Researcher: The target is a dodecin domain-containing protein from Rhodopila globiformis.

Target sequence: MAVASVTKITAASADGFDAAVREGLERANKTLRNITGLHVMEQKASVNNGKISEYRVTMEVTFILES

Starting nanobody, numbered sequentially along the chain: QVQLQESGGGLVMTGGSLRLSCAVSGRTSSVLTMAWFRQAPGKEREFVSGMDTILDRTYSADSVKDRFTISRDKTKNTVYLQMNSLKPEDTAVYYCAATSRLYIDGLPPEDEYQYWGQGTQVTVSS

Here is the predicted structure of the unmutated complex.
């Protein structure tokens, strides 16, 4: 028997949106057990001196609560 | 926000090969999972093959897994379906689909794909 929970996280990387998603998943795995999926909600970028300095993703992480 | 365009369909003889392409444009970085579906006349649409962009895993329906291969070219934002050893029962309209969802085990079910192409006809003759 399982109950799914969803939490929203923001992750960032200098290397691209794909890298930010991977970073977010890695960090979530350190804290949450039984992650089953991701859903990207937003993508934003920070600019410094005319160049993108940071790629940021906000995503929902779904995981299973064990009883 | 994401547009998908299939190409590469056509008429081929039994035993032949085709490679389908799905060009992705728009907010391409939001796409975490892509899949090919097909619909033969008078039948329901069915899953063919799919992949994710994060864990680099691929999945194929049992009926095609030894004949069809999905792949991706990140530099062109294009997903391919290599179809070998084609049979008349492979005749269908093939659709590319994409979603911003990623499942850790398996692929999202068909109703969770947010973006769909218009389809490309594949016809396999005897």
């Amino acid at each position: 028997m399982a109950v799914a929970s969803v939490t929203k996280i923001t992750a960032a990387s200098a290397d691209g949106f794909d890298a930010a998603v991977r970073e977010g998943l890695e960090r979530a795995n350190k804290t949450l057990r039984n992650i089953t999926g991701l859903h990207v909600m937003e993508q934003k970028a920070s600019v410094n001196n005319g160049k993108i300095s940071e790629y940021r993703v906000t995503m929902e992480v779904t995981f299973i609560l064990e009883s | 926000q994401v547009q998908l365009q299939e190409s590469g369909g056509g008429l081929v003889m039994t035993g032949g090969s085709l490679r389908l392409s799905c060009a992705v444009s728009g907010r391409t970085s939001s796409v975490l999972t892509m899949a090919w579906f097909r619909q033969a006349p008078g039948k329901e649409r069915e899953f063919v093959s799919g992949m994710d962009t994060i864990l680099d895993r691929t999945y194929s329906a049992d009926s095609v897994k030894d004949r069809f291969t999905i792949s991706r070219d990140k530099t062109k934002n294009t997903v391919y379906l290599q179809m070998n050893s084609l049979k008349p029962e492979d005749t269908a309209v093939y659709y590319c689909a994409a979603t911003s969802r990623l499942y850790i085990d398996g692929l999202p079910p068909e109703d969770e794909y947010q973006y769909w192409g218009q389809g490309t006809q594949v016809t396999v003759s005897s």

Modeller: All structures and binding outcomes here come from computed predictions rather than measurements.

Researcher: What happens when the nanobody takes Ser30Thr and Leu32Met in CDR1, plus Ser100Asn in CDR3?

Modeller: This mutant is predicted to bind more weakly, with no reliable pose. In the starting design, Ser30 grazes target Gln43, Leu32 packs against target Val40, and Ser100 hydrogen-bonds to target His39 and pairs backbones with Val40. The longer Asn might disturb that pairing, but no swap is isolated.

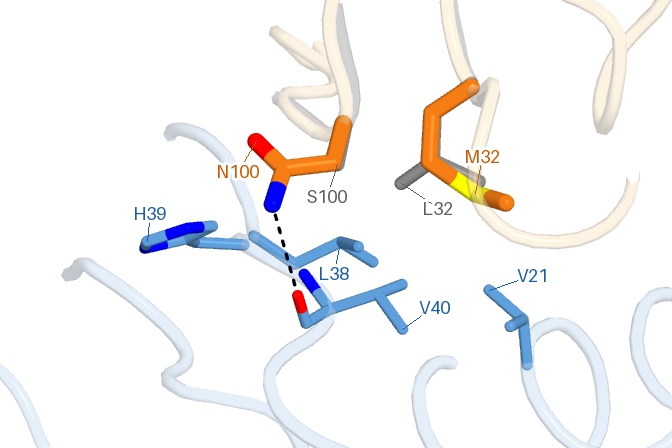
Ser100Asn and Leu32Met near target Leu38, His39 and Val40, with old side chains gray, new ones orange and target residues blue. In every panel, a dashed line is a polar contact in that particular model; the text counts only contacts that most of the models share.

Researcher: What about Asp52Asn in CDR2, with Arg101Ile and Ile104Leu in CDR3?

Modeller: Predicted binding is weaker, and the pose is uncertain. Asp52 has no steady target contact to lose. Arg101, however, lies against target His39, while Ile104 packs on target Ile35 and Thr36 and makes a backbone hydrogen bond to Thr36. Any of the three swaps could be responsible.

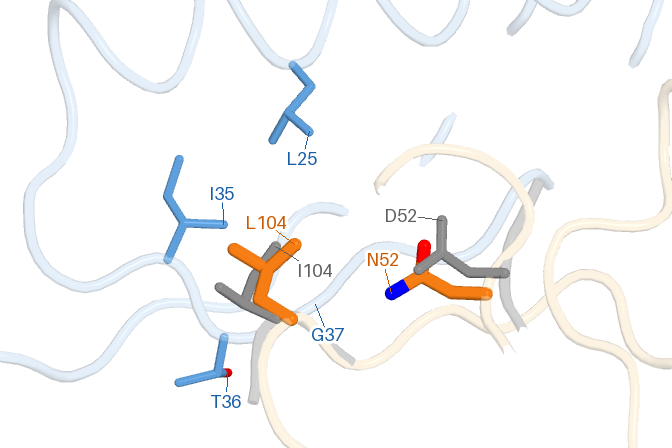
Ile104Leu and Asp52Asn, with target Leu25, Ile35 and Thr36.

Researcher: And Arg27Phe and Val31Thr in CDR1, together with Leu102Ile in CDR3?

Modeller: That mutant is predicted to bind far more tightly and becomes the best design so far. Neither Arg27 nor Val31 has a steady contact. Now Phe27 packs against target Phe17, and Thr31 touches target Phe17, Val21 and Gln43, hydrogen-bonding to the last. Ile102 keeps leucine's packing and backbone bond with target Leu38, while the binder's Ser29 gives up its contacts with Phe17 and Gln43. The new aromatic packing and polar bond plausibly help, though the credit belongs to the set.

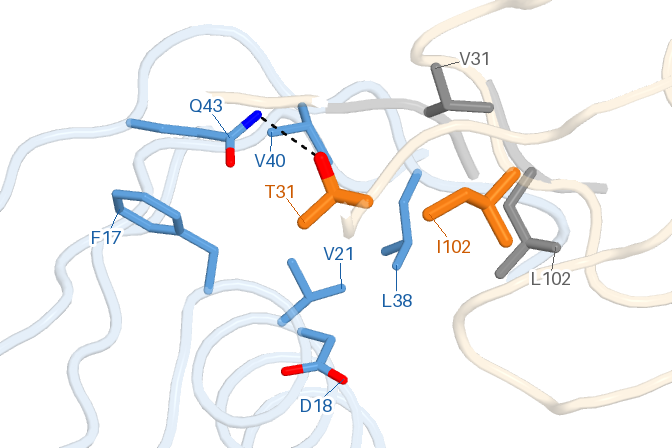
Leu102Ile and Val31Thr, with target Phe17, Val21, Leu38 and Gln43.

Researcher: With those carried forward, how do Phe27Arg, Ile102Val and Tyr103Gly fare?

Modeller: They give much weaker predicted binding and no dependable pose. Arg removes the ring that meets target Phe17, and Val offers target Leu38 less hydrophobic surface. Tyr103 only brushes target Thr36 and Gly37, but glycine there could loosen CDR3.

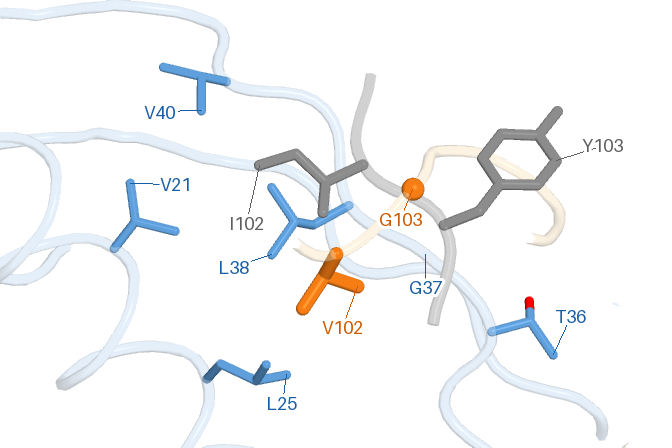
Ile102Val and Tyr103Gly, with target Thr36, Gly37 and Leu38.

Researcher: Suppose CDR3 takes Ile102Tyr, Tyr103Trp and Ile104Tyr.

Modeller: The nanobody is then expected to bind far more weakly, without a clear placement. In the best design so far, Ile102 fits against target Leu38, and Ile104 against target Leu25, Ile35 and Thr36. Three neighbouring large rings may crowd a stretch that must approach closely enough to pair backbones.

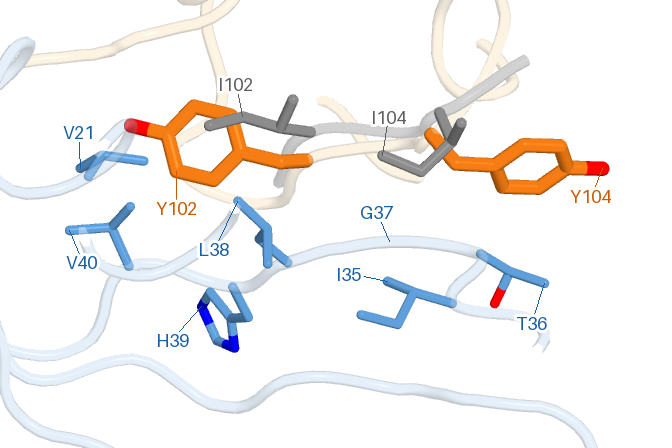
Ile104Tyr and Ile102Tyr overlaid on the earlier pose, near target Ile35, Thr36 and Leu38.

Researcher: How about Ile54Leu in CDR2, with Arg101Ile and Ile102Thr?

Modeller: Binding is predicted to be much weaker, and no convincing pose emerges. Ile54 packs on target Asp18 and Val21, with its backbone bonded to target Arg22, and Leu changes that shape. The other swaps shorten the side chain at target His39 and put a hydroxyl by hydrophobic target Leu38. Their effects cannot be separated.

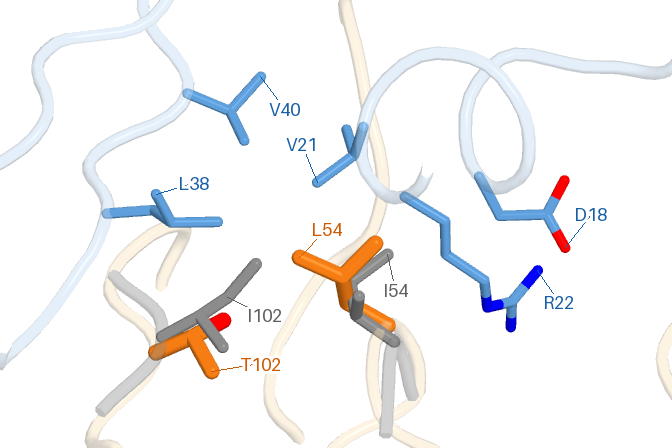
Ile54Leu and Ile102Thr overlaid on the earlier pose, near target Asp18, Val21, Arg22 and Leu38.

Researcher: What do Ser30Glu, Ile102Trp and Ile104Gln do?

Modeller: They sharply weaken predicted binding, leaving the pose unresolved. Ser30 skims target Phe17 and Asp18, so Glu could bring like charges together. Trp may be too bulky beside target Leu38, and Gln puts a polar amide where Ile104 meets target Leu25 and Ile35.

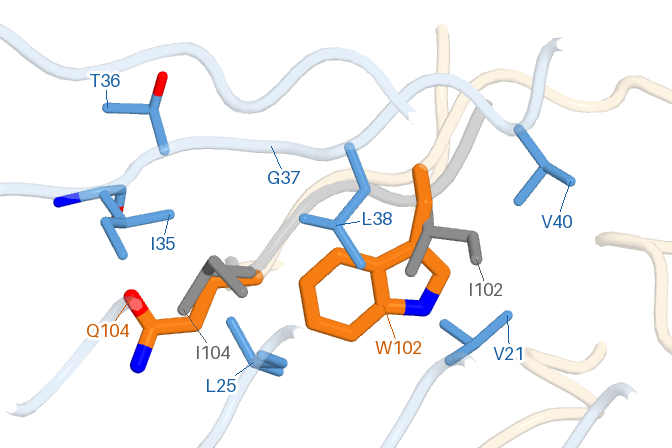
Ile102Trp and Ile104Gln overlaid on the earlier pose, near target Leu25, Ile35 and Leu38.

Researcher: What about Thr28Asp alone, in CDR1?

Modeller: That one swap is predicted to make binding far weaker, with no trustworthy pose. Thr28 rests against target Gln43. Asp loses the methyl group and adds a charge, which suggests that this contact suits a compact, neutral, branched side chain.

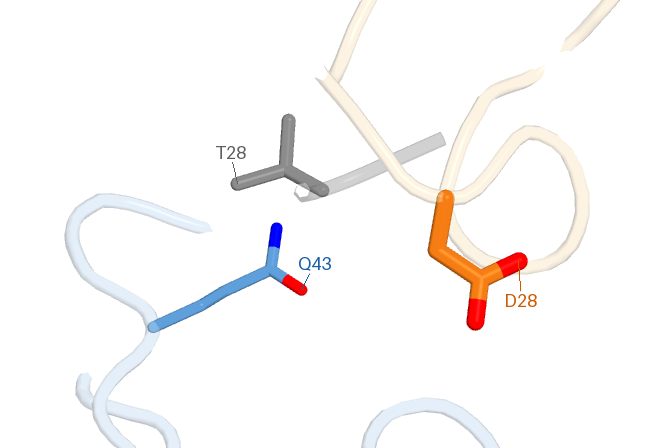
Thr28Asp overlaid on the earlier pose, beside target Gln43.

Researcher: And Thr53Ile by itself, in CDR2?

Modeller: The mutant is predicted to bind much more weakly and has no settled placement. Thr53 bonds to target Arg22 through its backbone, which Ile could also do, so the contacts don't explain the loss. The larger side chain may simply lack room.

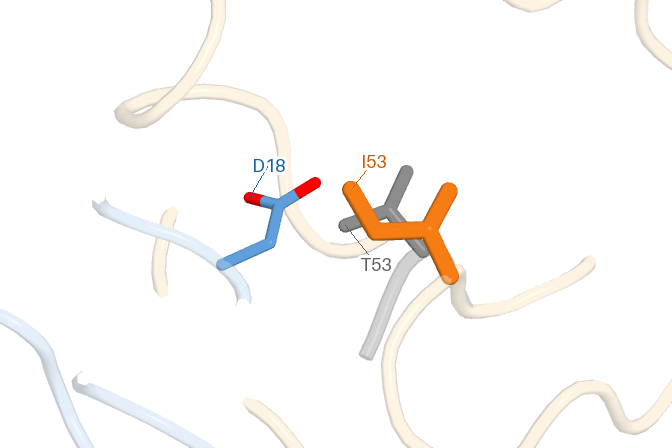
Thr53Ile, with target Asp18.

Researcher: What does Arg101Lys do?

Modeller: It is predicted to tighten binding, and Lys101 joins the best design so far. Lys packs against target His39 as Arg does, keeping the positive charge with a slimmer tip. Over in CDR1, Phe27 gains a contact with target Ile52. A subtle shift in the pose might account for the gain, since the local contact is unchanged.

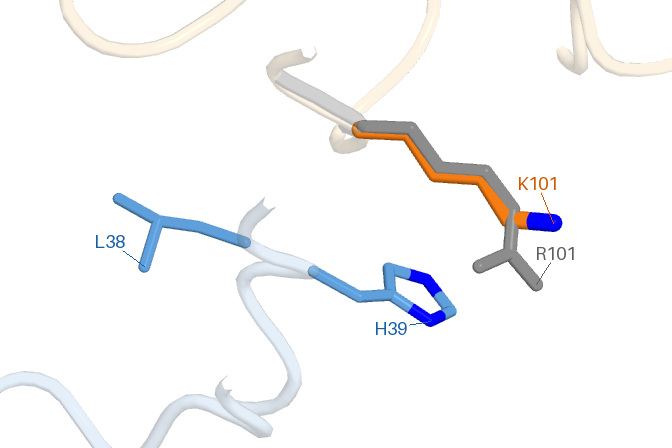
Arg101Lys, with target Leu38 and His39.

Researcher: From there, what about Phe27Trp, Lys101Glu and Tyr103Asn?

Modeller: Far weaker binding is predicted, with no reliable pose. Phe27 sits among target Phe17, Ala45 and Ile52, where Trp may be too large. Glu reverses the charge next to target His39, while Asn replaces a ring that hardly touches the target. No single cause is established.

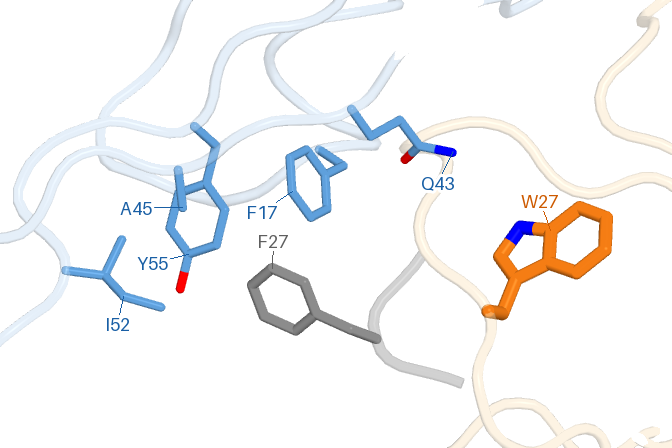
Phe27Trp overlaid on the earlier pose, among target Phe17, Ala45, Ile52 and Tyr55.

Researcher: How do Thr28Leu, Tyr103Asn and Ile104His compare?

Modeller: Together they are expected to bind much more weakly, and the placement is uncertain. Thr28 now has both packing and a backbone hydrogen bond with target Gln43, which the bulkier Leu could upset. Tyr103 has little contact to lose, but His brings a polar ring to Ile104's place against target Leu25 and Ile35.

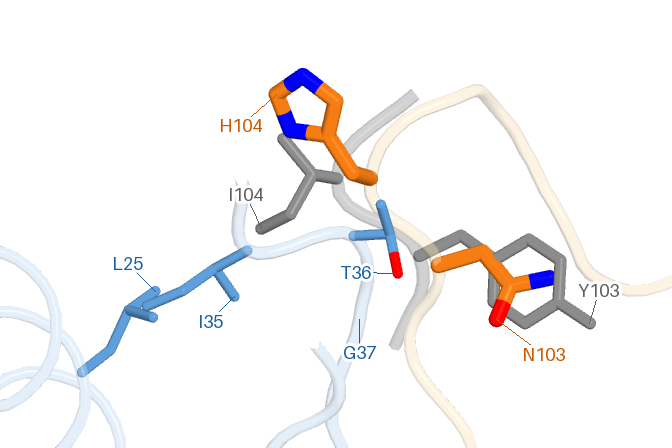
Ile104His and Tyr103Asn, with target Leu25, Ile35, Thr36 and Gly37.

Researcher: And Lys101Trp on its own?

Modeller: Predicted binding becomes far weaker, without a credible pose. Both Lys and Arg can lie along target His39, and both are flexible and positive. Trp is rigid, broad and neutral, so either shape or charge could explain the drop.

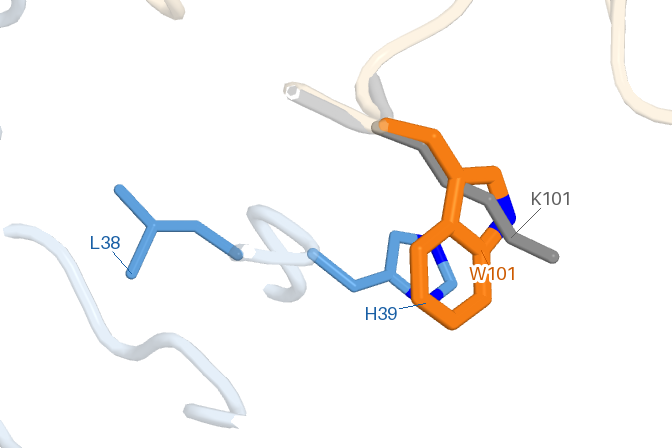
Lys101Trp overlaid on the earlier pose, beside target Leu38 and His39.

Researcher: What if CDR1 takes Phe27Trp, Thr28Asn and Thr31Val?

Modeller: This combination is predicted to bind far more weakly and finds no clear pose. Thr31 packs on target Phe17, Asp18 and Val21 and hydrogen-bonds to target Gln43. Val matches its shape but lacks the hydroxyl. Asn also changes the neighbouring Gln43 contact and Trp enlarges the ring at Phe17, so the hydroxyl's share is unknown.

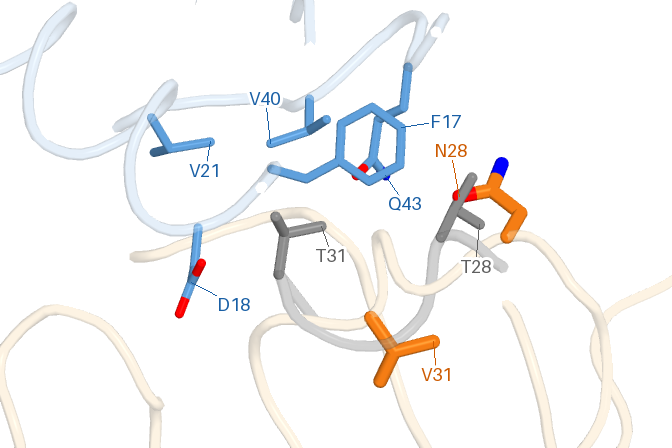
Thr31Val and Thr28Asn overlaid on the earlier pose, near target Phe17, Val21 and Gln43.

Researcher: What comes of Asp52Ser, Thr53Val and Tyr103Ser?

Modeller: Tighter binding is predicted, making this the best design so far. The binder's position 52 still has no steady contact, Val53 retains the backbone bond to target Arg22, and Ser103 only grazes target Thr36 and Gly37, as Tyr does. The contacts therefore don't explain the gain. Val is about the size of Thr, which fits the idea that Ile is too big there.

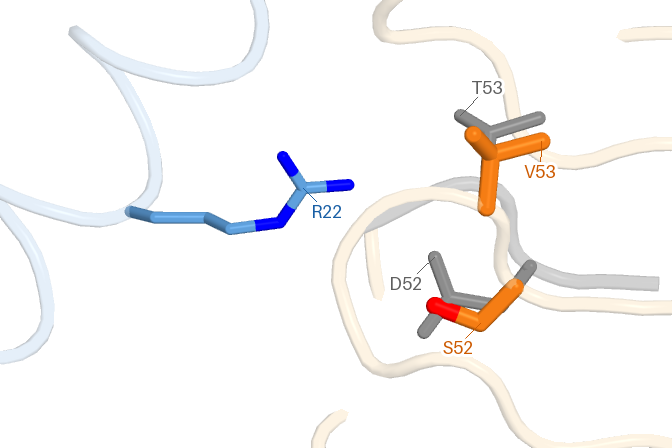
Thr53Val and Asp52Ser, with target Arg22.

Researcher: Building on that, what about Thr28Arg, Ser30Tyr and Ser103Ala?

Modeller: The prediction is much weaker binding, with no dependable pose. Thr28 lies against target Gln43 and Ser30 against target Asp18, so two much larger side chains could push CDR1 out of place. Ala removes a hydroxyl at a marginal contact, with an effect that cannot be singled out.

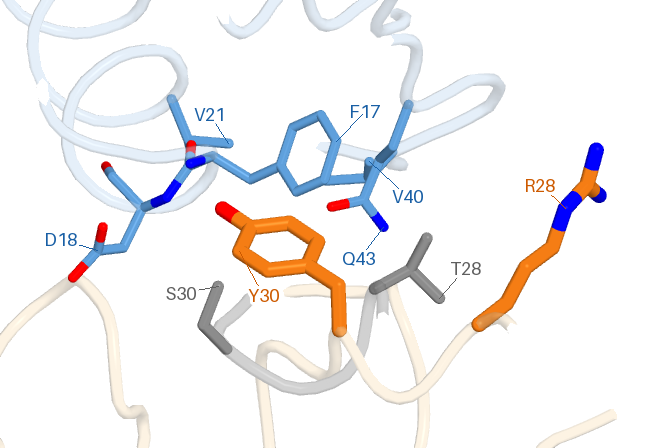
Ser30Tyr and Thr28Arg overlaid on the earlier pose, near target Phe17, Asp18 and Gln43.

Researcher: And Phe27Leu, Ser30Phe and Ile104Leu?

Modeller: This mutant is predicted to bind far more weakly. Phe27 packs on target Phe17, Ala45, Ile52 and Tyr55, whereas Leu27 holds no steady contact. Position 30 moves from target Asp18 to Gln43, the binder's Thr28 loses Gln43, and its Thr31 loses Phe17, although its Leu32 gains target Val40. Leu104 keeps all of isoleucine's contacts, which points to the rearranged CDR1 as the likelier cause.

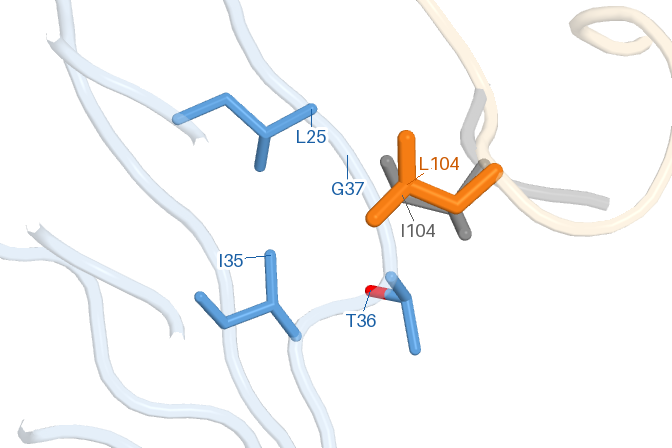
Ile104Leu, with target Leu25, Ile35 and Thr36.

Researcher: What does Ile104Gln do alone?

Modeller: It makes predicted binding much weaker. Gln104 keeps the backbone bond and packing with target Thr36 but loses target Leu25 and Ile35. Backbone pairing seems insufficient here without a hydrophobic side chain to cover those two residues.

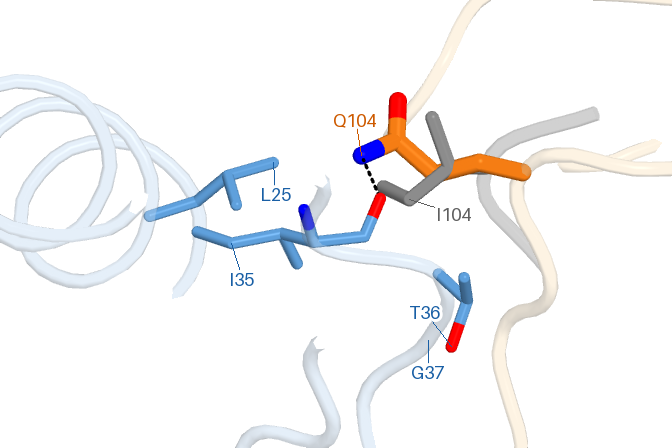
Ile104Gln, with target Leu25, Ile35 and Thr36.

Researcher: Which design comes out best overall?

Modeller: The one with Arg27Phe, Val31Thr, Asp52Ser, Thr53Val, Arg101Lys, Leu102Ile and Tyr103Ser. It is predicted to bind far more tightly than the starting nanobody, with a confidently modelled interface.

Its sequence is: QVQLQESGGGLVMTGGSLRLSCAVSGFTSSTLTMAWFRQAPGKEREFVSGMSVILDRTYSADSVKDRFTISRDKTKNTVYLQMNSLKPEDTAVYYCAATSKISIDGLPPEDEYQYWGQGTQVTVSS

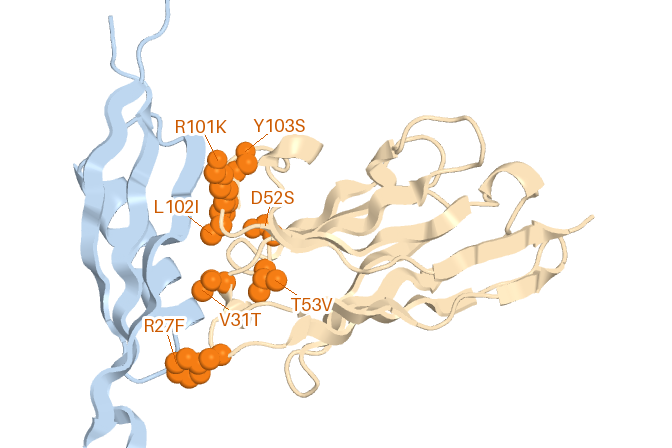
The final complex, with the target pale blue, the binder pale orange and side chains that differ from the start as orange spheres.

Researcher: So what does this target want from a binder?

Modeller: The predictions favor a CDR3 that pairs backbones with the target's strand, with Ser100 at Val40, Ile102 at Leu38 and Ile104 at Thr36. Positions 102 and 104 suit medium-sized aliphatic side chains, with 104 covering target Leu25 and Ile35. Against target His39, they favor Ser100 for a hydrogen bond and a slender, positive Lys101 for packing.

In CDR1, they favor Phe27 among target Phe17, Ala45, Ile52 and Tyr55, threonines at 28 and 31 to engage target Gln43, and a small Ser30 beside target Asp18. In CDR2, a compact residue at 53 and Ile54 offer backbone bonds to target Arg22, with Ile54 also packing on target Asp18 and Val21.

The clearest things to avoid, each predicted to weaken binding greatly by itself, are Asp at 28, Ile at 53, Trp at 101 and Gln at 104. The predictions also lean against replacing Phe27 or putting large rings at 30, 102 and 104, though that evidence comes only from combined swaps.